# Binding an ACT domain-containing protein from Spirochaetota

The target is an ACT domain-containing protein from Spirochaetota: MKIKQTSVALENKEGRLFELTYLLMRNQIDIRSFFVNEAAEFSGVHMILDKPDLALKVLKEKGYFVREVEVFALKADDRPGGLLKVLTVLKENGLNIEYVYGFGEKHEGKAIFVFRISDIDKAIEVIRSGLVESLDHDKVTGSRAASSWELVDTL

The starting minibinder: SEREIRKLRRAGRRFVRLLRRFARKGGADPEEVRDFIRKFKVYQVGAEYAQNDEDLDRAIAAVERLVPELQAAVNA

Backbone model:
Amino acid sequence: MKIKQTSVALENKEGRLFELTYLLMRNQIDIRSFFVNEAAEFSGVHMILDKPDLALKVLKEKGYFVREVEVFALKADDRPGGLLKVLTVLKENGLNIEYVYGFGEKHEGKAIFVFRISDIDKAIEVIRSGLVESLDHDKVTGSRAASSWELVDTL
Amino acid sequence: SEREIRKLRRAGRRFVRLLRRFARKGGADPEEVRDFIRKFKVYQVGAEYAQNDEDLDRAIAAVERLVPELQAAVNA
């Protein structure tokens, strides 16, 4: 399903990322996963936080420019090529992936990946339809094709 | 809103005019110029991040606070 990502704009200058992470730590906000998009003058810091509502409040109070955006997450089997199946389905449906990043830890032995994409509602629909098509393939061949990817409801 | 967007554009134009004067001033510290550019860029991105008029007002205020700082640097 849809997950909140907290995005912060920072000066691309020494110490700014440390200040951000220190503020979150002092407020007992855990960074579950993150991705940094660096440009010449600024960095975009994109985070999955355990306390996104508190983070938004604290960051705004400290004068940071912050927003919440919608992302989705998939659990992956450990099989090679699993990510390629997901990327192929999204590509075939004309969906543009802005970025993907790993969720620093496994859940029940499965890797988790976070996706930022041009049309999240369509992406979720396409992924669900792809899982149904995978099950239909299993019925035709009489074997269970490994549909190794699941939408994550909560992180 | 359209009103806040117009305020932001006005503040931005003032900043850019002053930045040009500062950069052309003899003896301007290149790192100080880059600091102003970085702050301005972050505030522009901050306006793009805005989800309501309050967020826009924060970005506008940030740009407006840069103007007197830059003016002081130009005059120094």

Nothing here is measured in a lab: every structure and outcome is a computer prediction.

## 1. R38A+Q51P

In which direction does R38A+Q51P push binding? Sharply downward, the prediction says. The binder's R38 rests against target K13 and E41, while its loop residue Q51 touches target R67 and hydrogen-bonds to the E68 backbone. Alanine lacks arginine's reach and proline cannot donate that bond, so either could explain why the mutant has no reliable docked position.

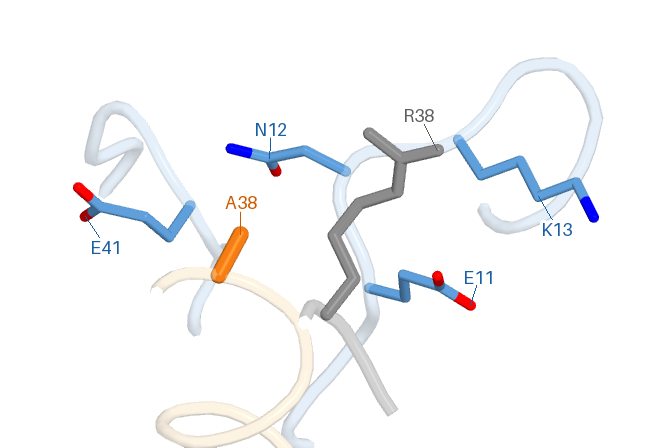
R38A beside target E11, N12, K13 and E41, with the old side chain gray, the new one orange and target residues blue. Dashes in these pictures mark polar contacts in a single prediction; the text counts only contacts that most of the models share.

## 2. K39R+A59G

Does K39R+A59G gain affinity? No, predicted affinity falls steeply. Binder K39, in helix 2, only grazes target E11, and A59, in helix 3, only grazes target F65. Glycine may loosen the helix, but such faint contacts do not explain the loss.

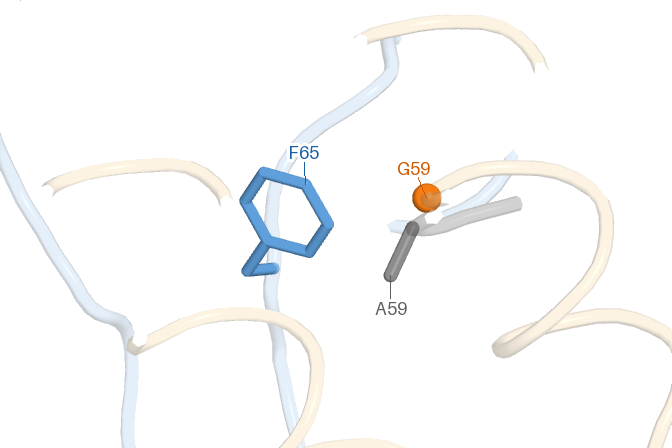
A59G with target F65.

## 3. A59Y

Should we worry about what A59Y does to binding? Yes, it is predicted to become far worse. An aromatic ring beside target F65 could in principle stack on it, yet the mutant cannot be docked with confidence. The space around the binder's alanine is probably too tight for tyrosine.

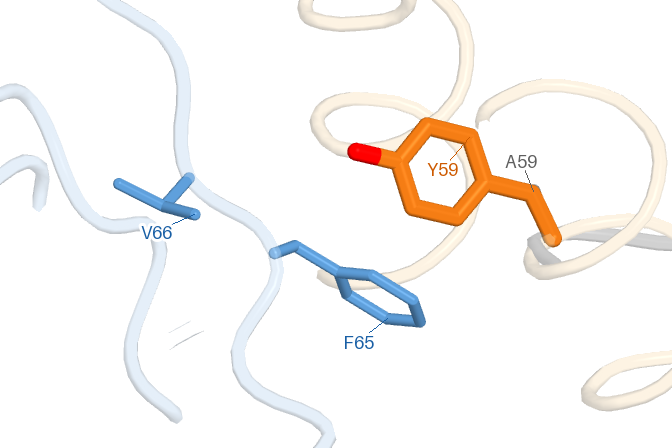
A59Y with target F65 and V66.

## 4. E48L+Y49A

Which way does E48L+Y49A move binding? Far downward, in the model. Binder Y49 in helix 2 covers two stretches of target strand, S7 to A9 and F65 to R67, whereas E48 just brushes R67. Removing the ring is the likelier cause, though the replacements are not tested separately.

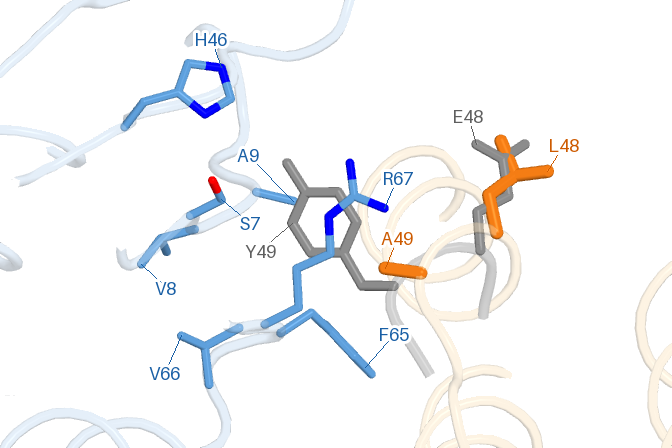
Y49A+E48L laid onto the earlier design's pose, with target S7 to A9, H46 and F65 to R67.

## 5. Y49F+A59Y

Is Y49F+A59Y an affinity-raising pair? No, computed affinity drops heavily. Phenylalanine keeps the ring that lies on the target strands and sheds only a hydroxyl. Since A59Y is very damaging alone, this mutant says little about that hydroxyl.

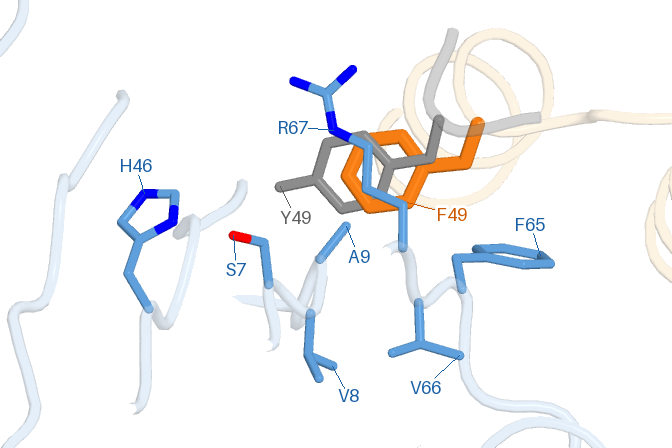
Y49F with target S7 to A9, H46 and F65 to R67.

## 6. R38L+Y43L

Is R38L+Y43L cause for concern? Yes, binding is expected to suffer badly. Leucine at binder position 38 would remove a positive charge near target K13, but also shorten the chain lying along K13 and E41. At position 43 it removes a ring that meets target F65. Either loss could matter.

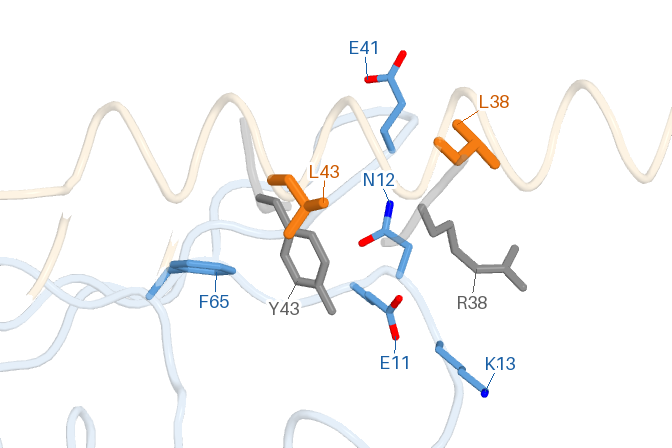
R38L+Y43L with target E11, N12, K13, E41 and F65.

## 7. V16K+P68V

Where does V16K+P68V send binding? Upward, by prediction, and this mutant becomes the best design so far. Neither binder position holds a steady contact with the target, before or after, so contacts do not explain the gain. Removing a proline from helix 3 may steady the fold, as might lysine, a better helix former than valine, in helix 1.

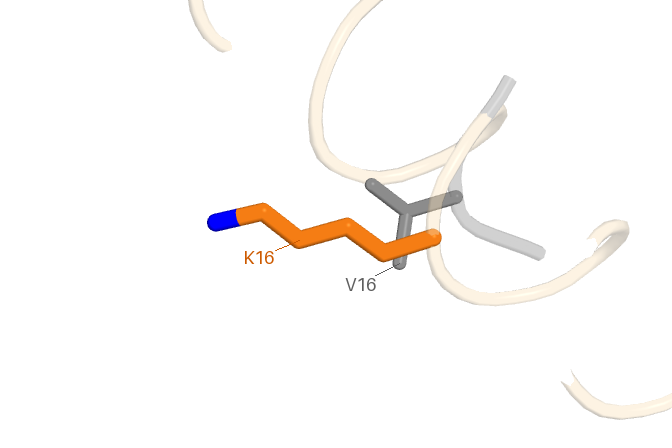
V16K, with no target residue close enough to be drawn.

## 8. D55Y+A59Y

Does D55Y+A59Y improve affinity? No, modelled affinity is much lower. Binder D55 in helix 3 forms a salt bridge with target K60, which neutral tyrosine cannot keep. With A59Y also present, however, the bridge's worth remains unknown.

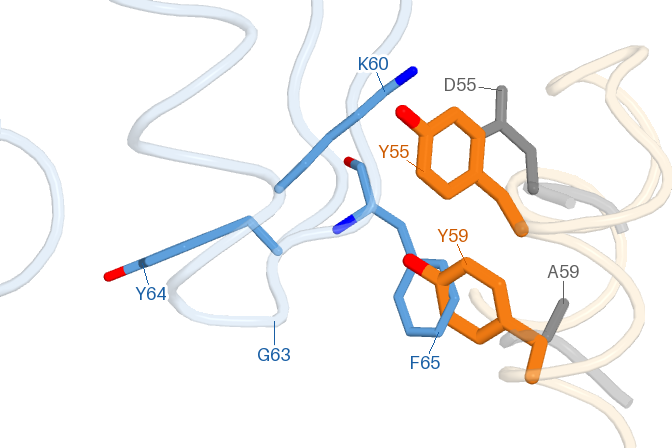
D55Y+A59Y laid onto the earlier design's pose, with target K60, G63, Y64 and F65.

## 9. A59Y+A62F

Need we worry about A59Y+A62F? Yes, predicted binding deteriorates severely. Two binder alanines that skim target F65 become large rings, and no convincing complex emerges. Crowding is plausible, although A59Y could account for it without A62F.

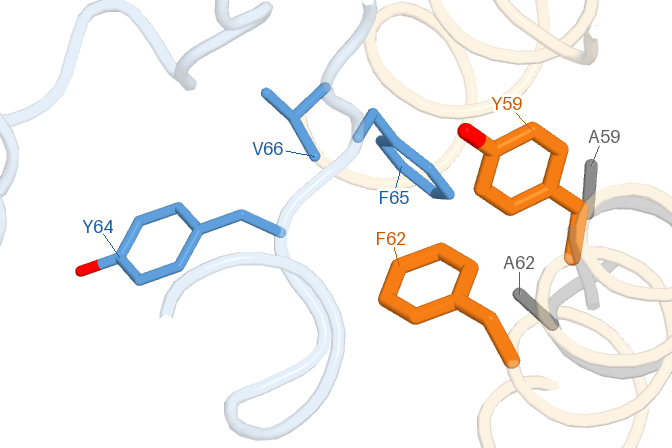
A59Y+A62F with target Y64, F65 and V66.

## 10. Y49R+A62V

In which direction does Y49R+A62V push binding? Strongly downward, as computed. The binder trades its broad ring on the target strands for a flexible positive chain that target R67 may repel. Valine also adds a branch beside target F65, so the blame cannot be assigned.

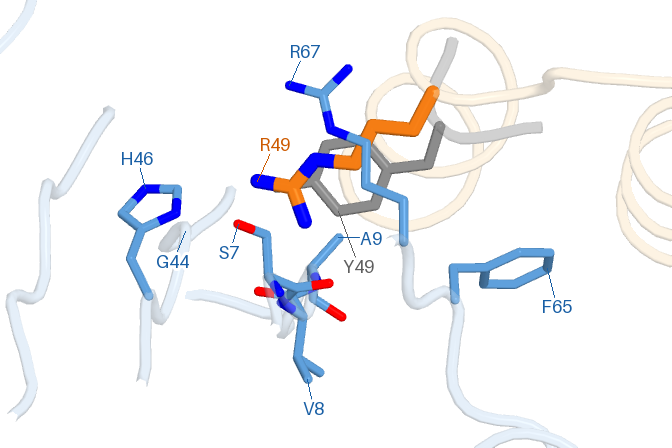
Y49R laid onto the earlier design's pose, with target S7 to A9, G44, H46, F65 and R67.

## 11. Y49W

Is Y49W a gain-of-affinity replacement? Yes, predicted affinity improves, making this the best design so far. Tryptophan keeps the contacts with target S7, V8, A9 and R67 but gives up F65 and V66 here, while binder A62 settles against F65. The larger ring system seems to suit the strand surface, perhaps shifting helix 3 into a closer fit.

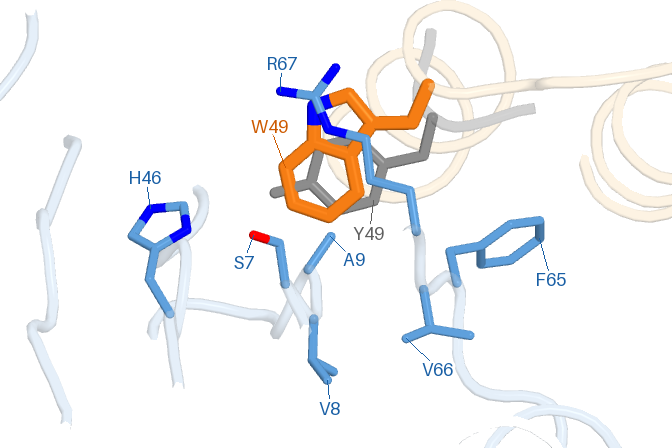
Y49W with target S7 to A9, H46 and F65 to R67.

## 12. V45Y

Should V45Y make us uneasy about binding? Yes, the model predicts a large loss. Binder V45 in helix 2 nestles against target A9 and F42. This hydrophobic spot apparently fits a compact side chain, and tyrosine may prop the helix away from the target.

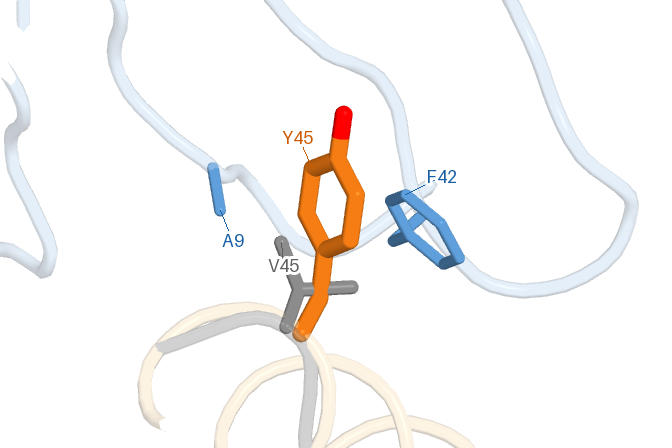
V45Y with target A9 and F42.

## 13. I37V

Which way does I37V move binding? Nowhere much; the prediction stays put and the replacement is not kept. Valine in binder helix 2 touches target E41 as isoleucine does, suggesting the extra carbon is dispensable. Next door, binder R38 exchanges a packing contact with target N12 for a hydrogen bond to its backbone.

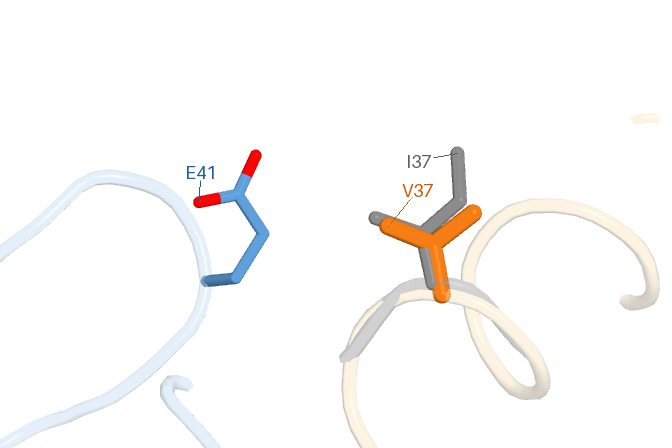
I37V with target E41.

## 14. G46L+A59N

Does G46L+A59N raise affinity? No, it greatly reduces predicted affinity. Binder G46 and A59, on helices 2 and 3, both sit at the fringe of target F65. Their light contact may reflect a lack of room, in which case enlarging either would obstruct docking.

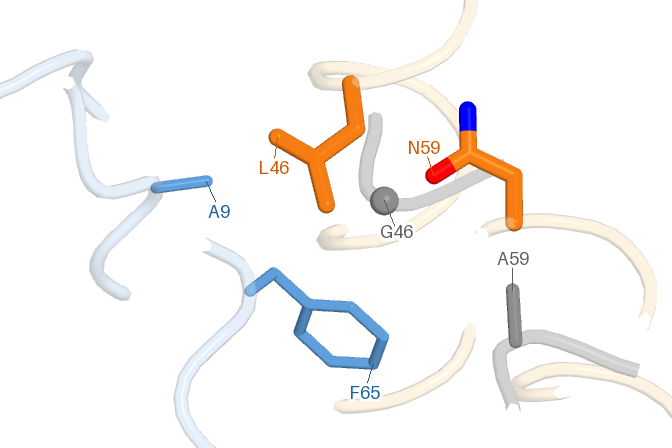
G46L+A59N with target A9 and F65.

## 15. A61D

Is A61D anything to worry about? No, it seems to leave predicted binding alone, and it is not carried forward. Neither alanine nor aspartate at this binder position in helix 3 makes lasting contact with the target, which probably explains why the charge is tolerated.

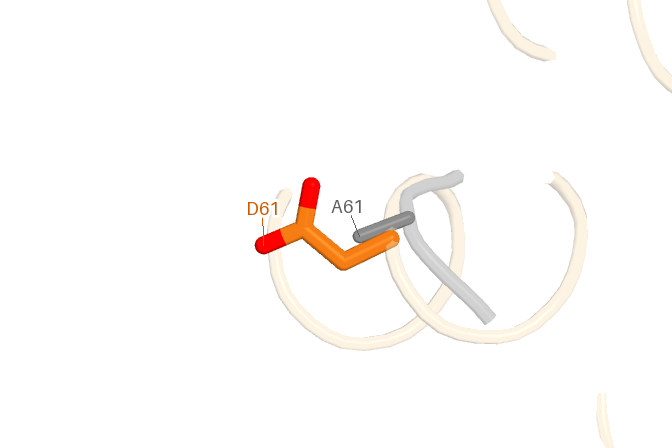
A61D, with no target residue near enough to be drawn.

## 16. Q51M

Where does Q51M send binding? It stays about level in the model, so Q51 remains. The binder's loop gives up its hydrogen bond to the target E68 backbone, and methionine leans on target L56 and R67 instead. The new packing appears to offset the lost bond.

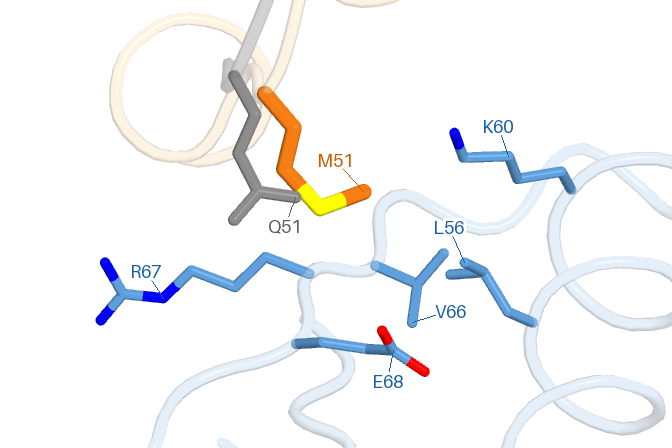
Q51M with target L56, K60, V66, R67 and E68.

## 17. Y43H+Q51R

Is Y43H+Q51R a gain for affinity? No, computed affinity plunges. Histidine offers target F65 a smaller, more polar ring than binder Y43 does, and arginine brings positive charge near target R67. Either may hurt, but the methionine mutant suggests that losing Q51's hydrogen bond is not the whole story.

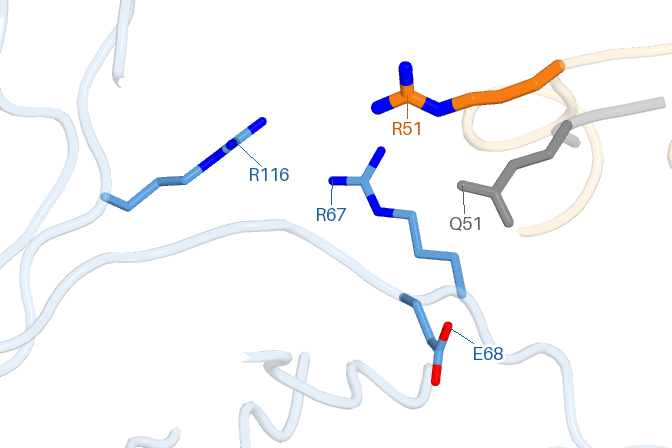
Q51R with target R67, E68 and R116.

## 18. V42F+Y43D

Should we be concerned about V42F+Y43D? Yes, binding is predicted to weaken greatly. Binder V42 lies along target A9, L10 and E11, where phenylalanine may be too bulky. Aspartate at binder position 43 sets a charge against the target's nonpolar F65. Both are plausible causes.

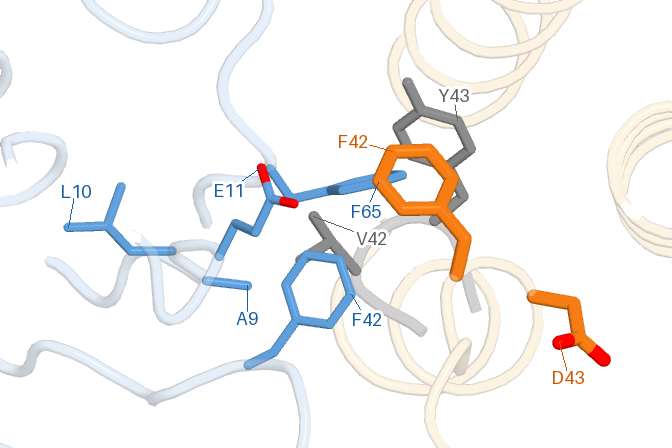
V42F+Y43D with target A9, L10, E11, F42 and F65.

## 19. I37R+K41A

In which direction does I37R+K41A push binding? Upward, the prediction says, and both replacements are kept. Binder R37 still lies against target E41, and binder A41 keeps lysine's contacts with target E41 and F42. Binder D35 also no longer sits close to the like-charged target E11. Arginine may complement the acidic E41, though no salt bridge appears, and alanine may let the helix sit closer. Neither can be credited alone.

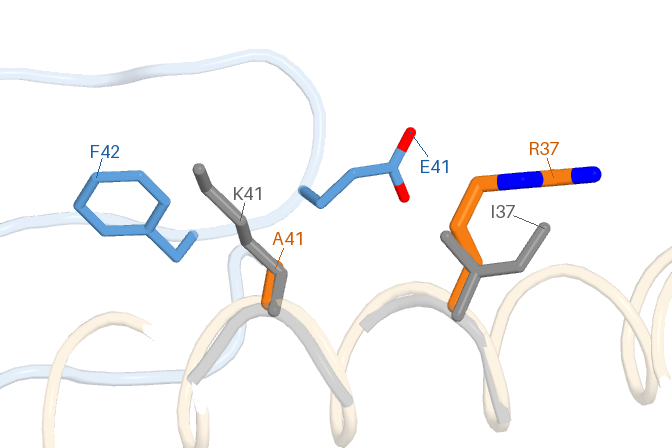
K41A+I37R with target E41 and F42.

## The best design and what the target wants

The best design overall carries V16K+I37R+K41A+Y49W+P68V. It is predicted to bind far better than the starting design, with a confidently modelled interface.

Its sequence: SEREIRKLRRAGRRFKRLLRRFARKGGADPEEVRDFRRKFAVYQVGAEWAQNDEDLDRAIAAVERLVVELQAAVNA

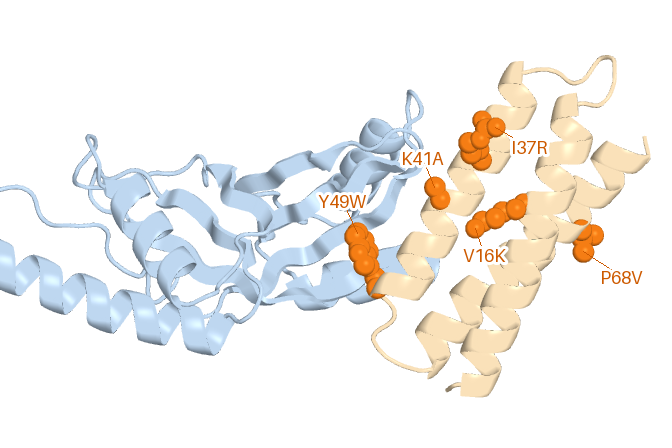
The final complex, with the target pale blue, the binder pale orange and side chains that differ from the start as orange spheres.

The predictions favor a binder whose helix 2 lies closely along the target's strands. Position 49 does best with tryptophan, which in the final complex covers target S7 to A9, V66 and R67. Compact valines at binder positions 42 and 45 fit target A9 to E11 and F42. Target F65 is met by the binder's Y43 ring and small A62, with G46 and A59 best left as they are.

Around this core, the favored design pairs R37 with A41 beside target E41 and keeps R38 along target E11 to K13. Binder D35 and D55 form salt bridges with target K13 and K60, while binder Q51 and R58 hydrogen-bond to the backbone of target E68 and Y64. Methionine serves about equally well at position 51. Away from the interface, K16 and V68 are favored as a pair.

The clearest things to avoid are tyrosines at binder positions 45 and 59, each predicted to be very harmful alone. The models also disfavor every mutant that replaces R38 or Y43, removes the aromatic ring at 49, or enlarges 42, 46 or 62, but those warnings come only from paired replacements and are less certain.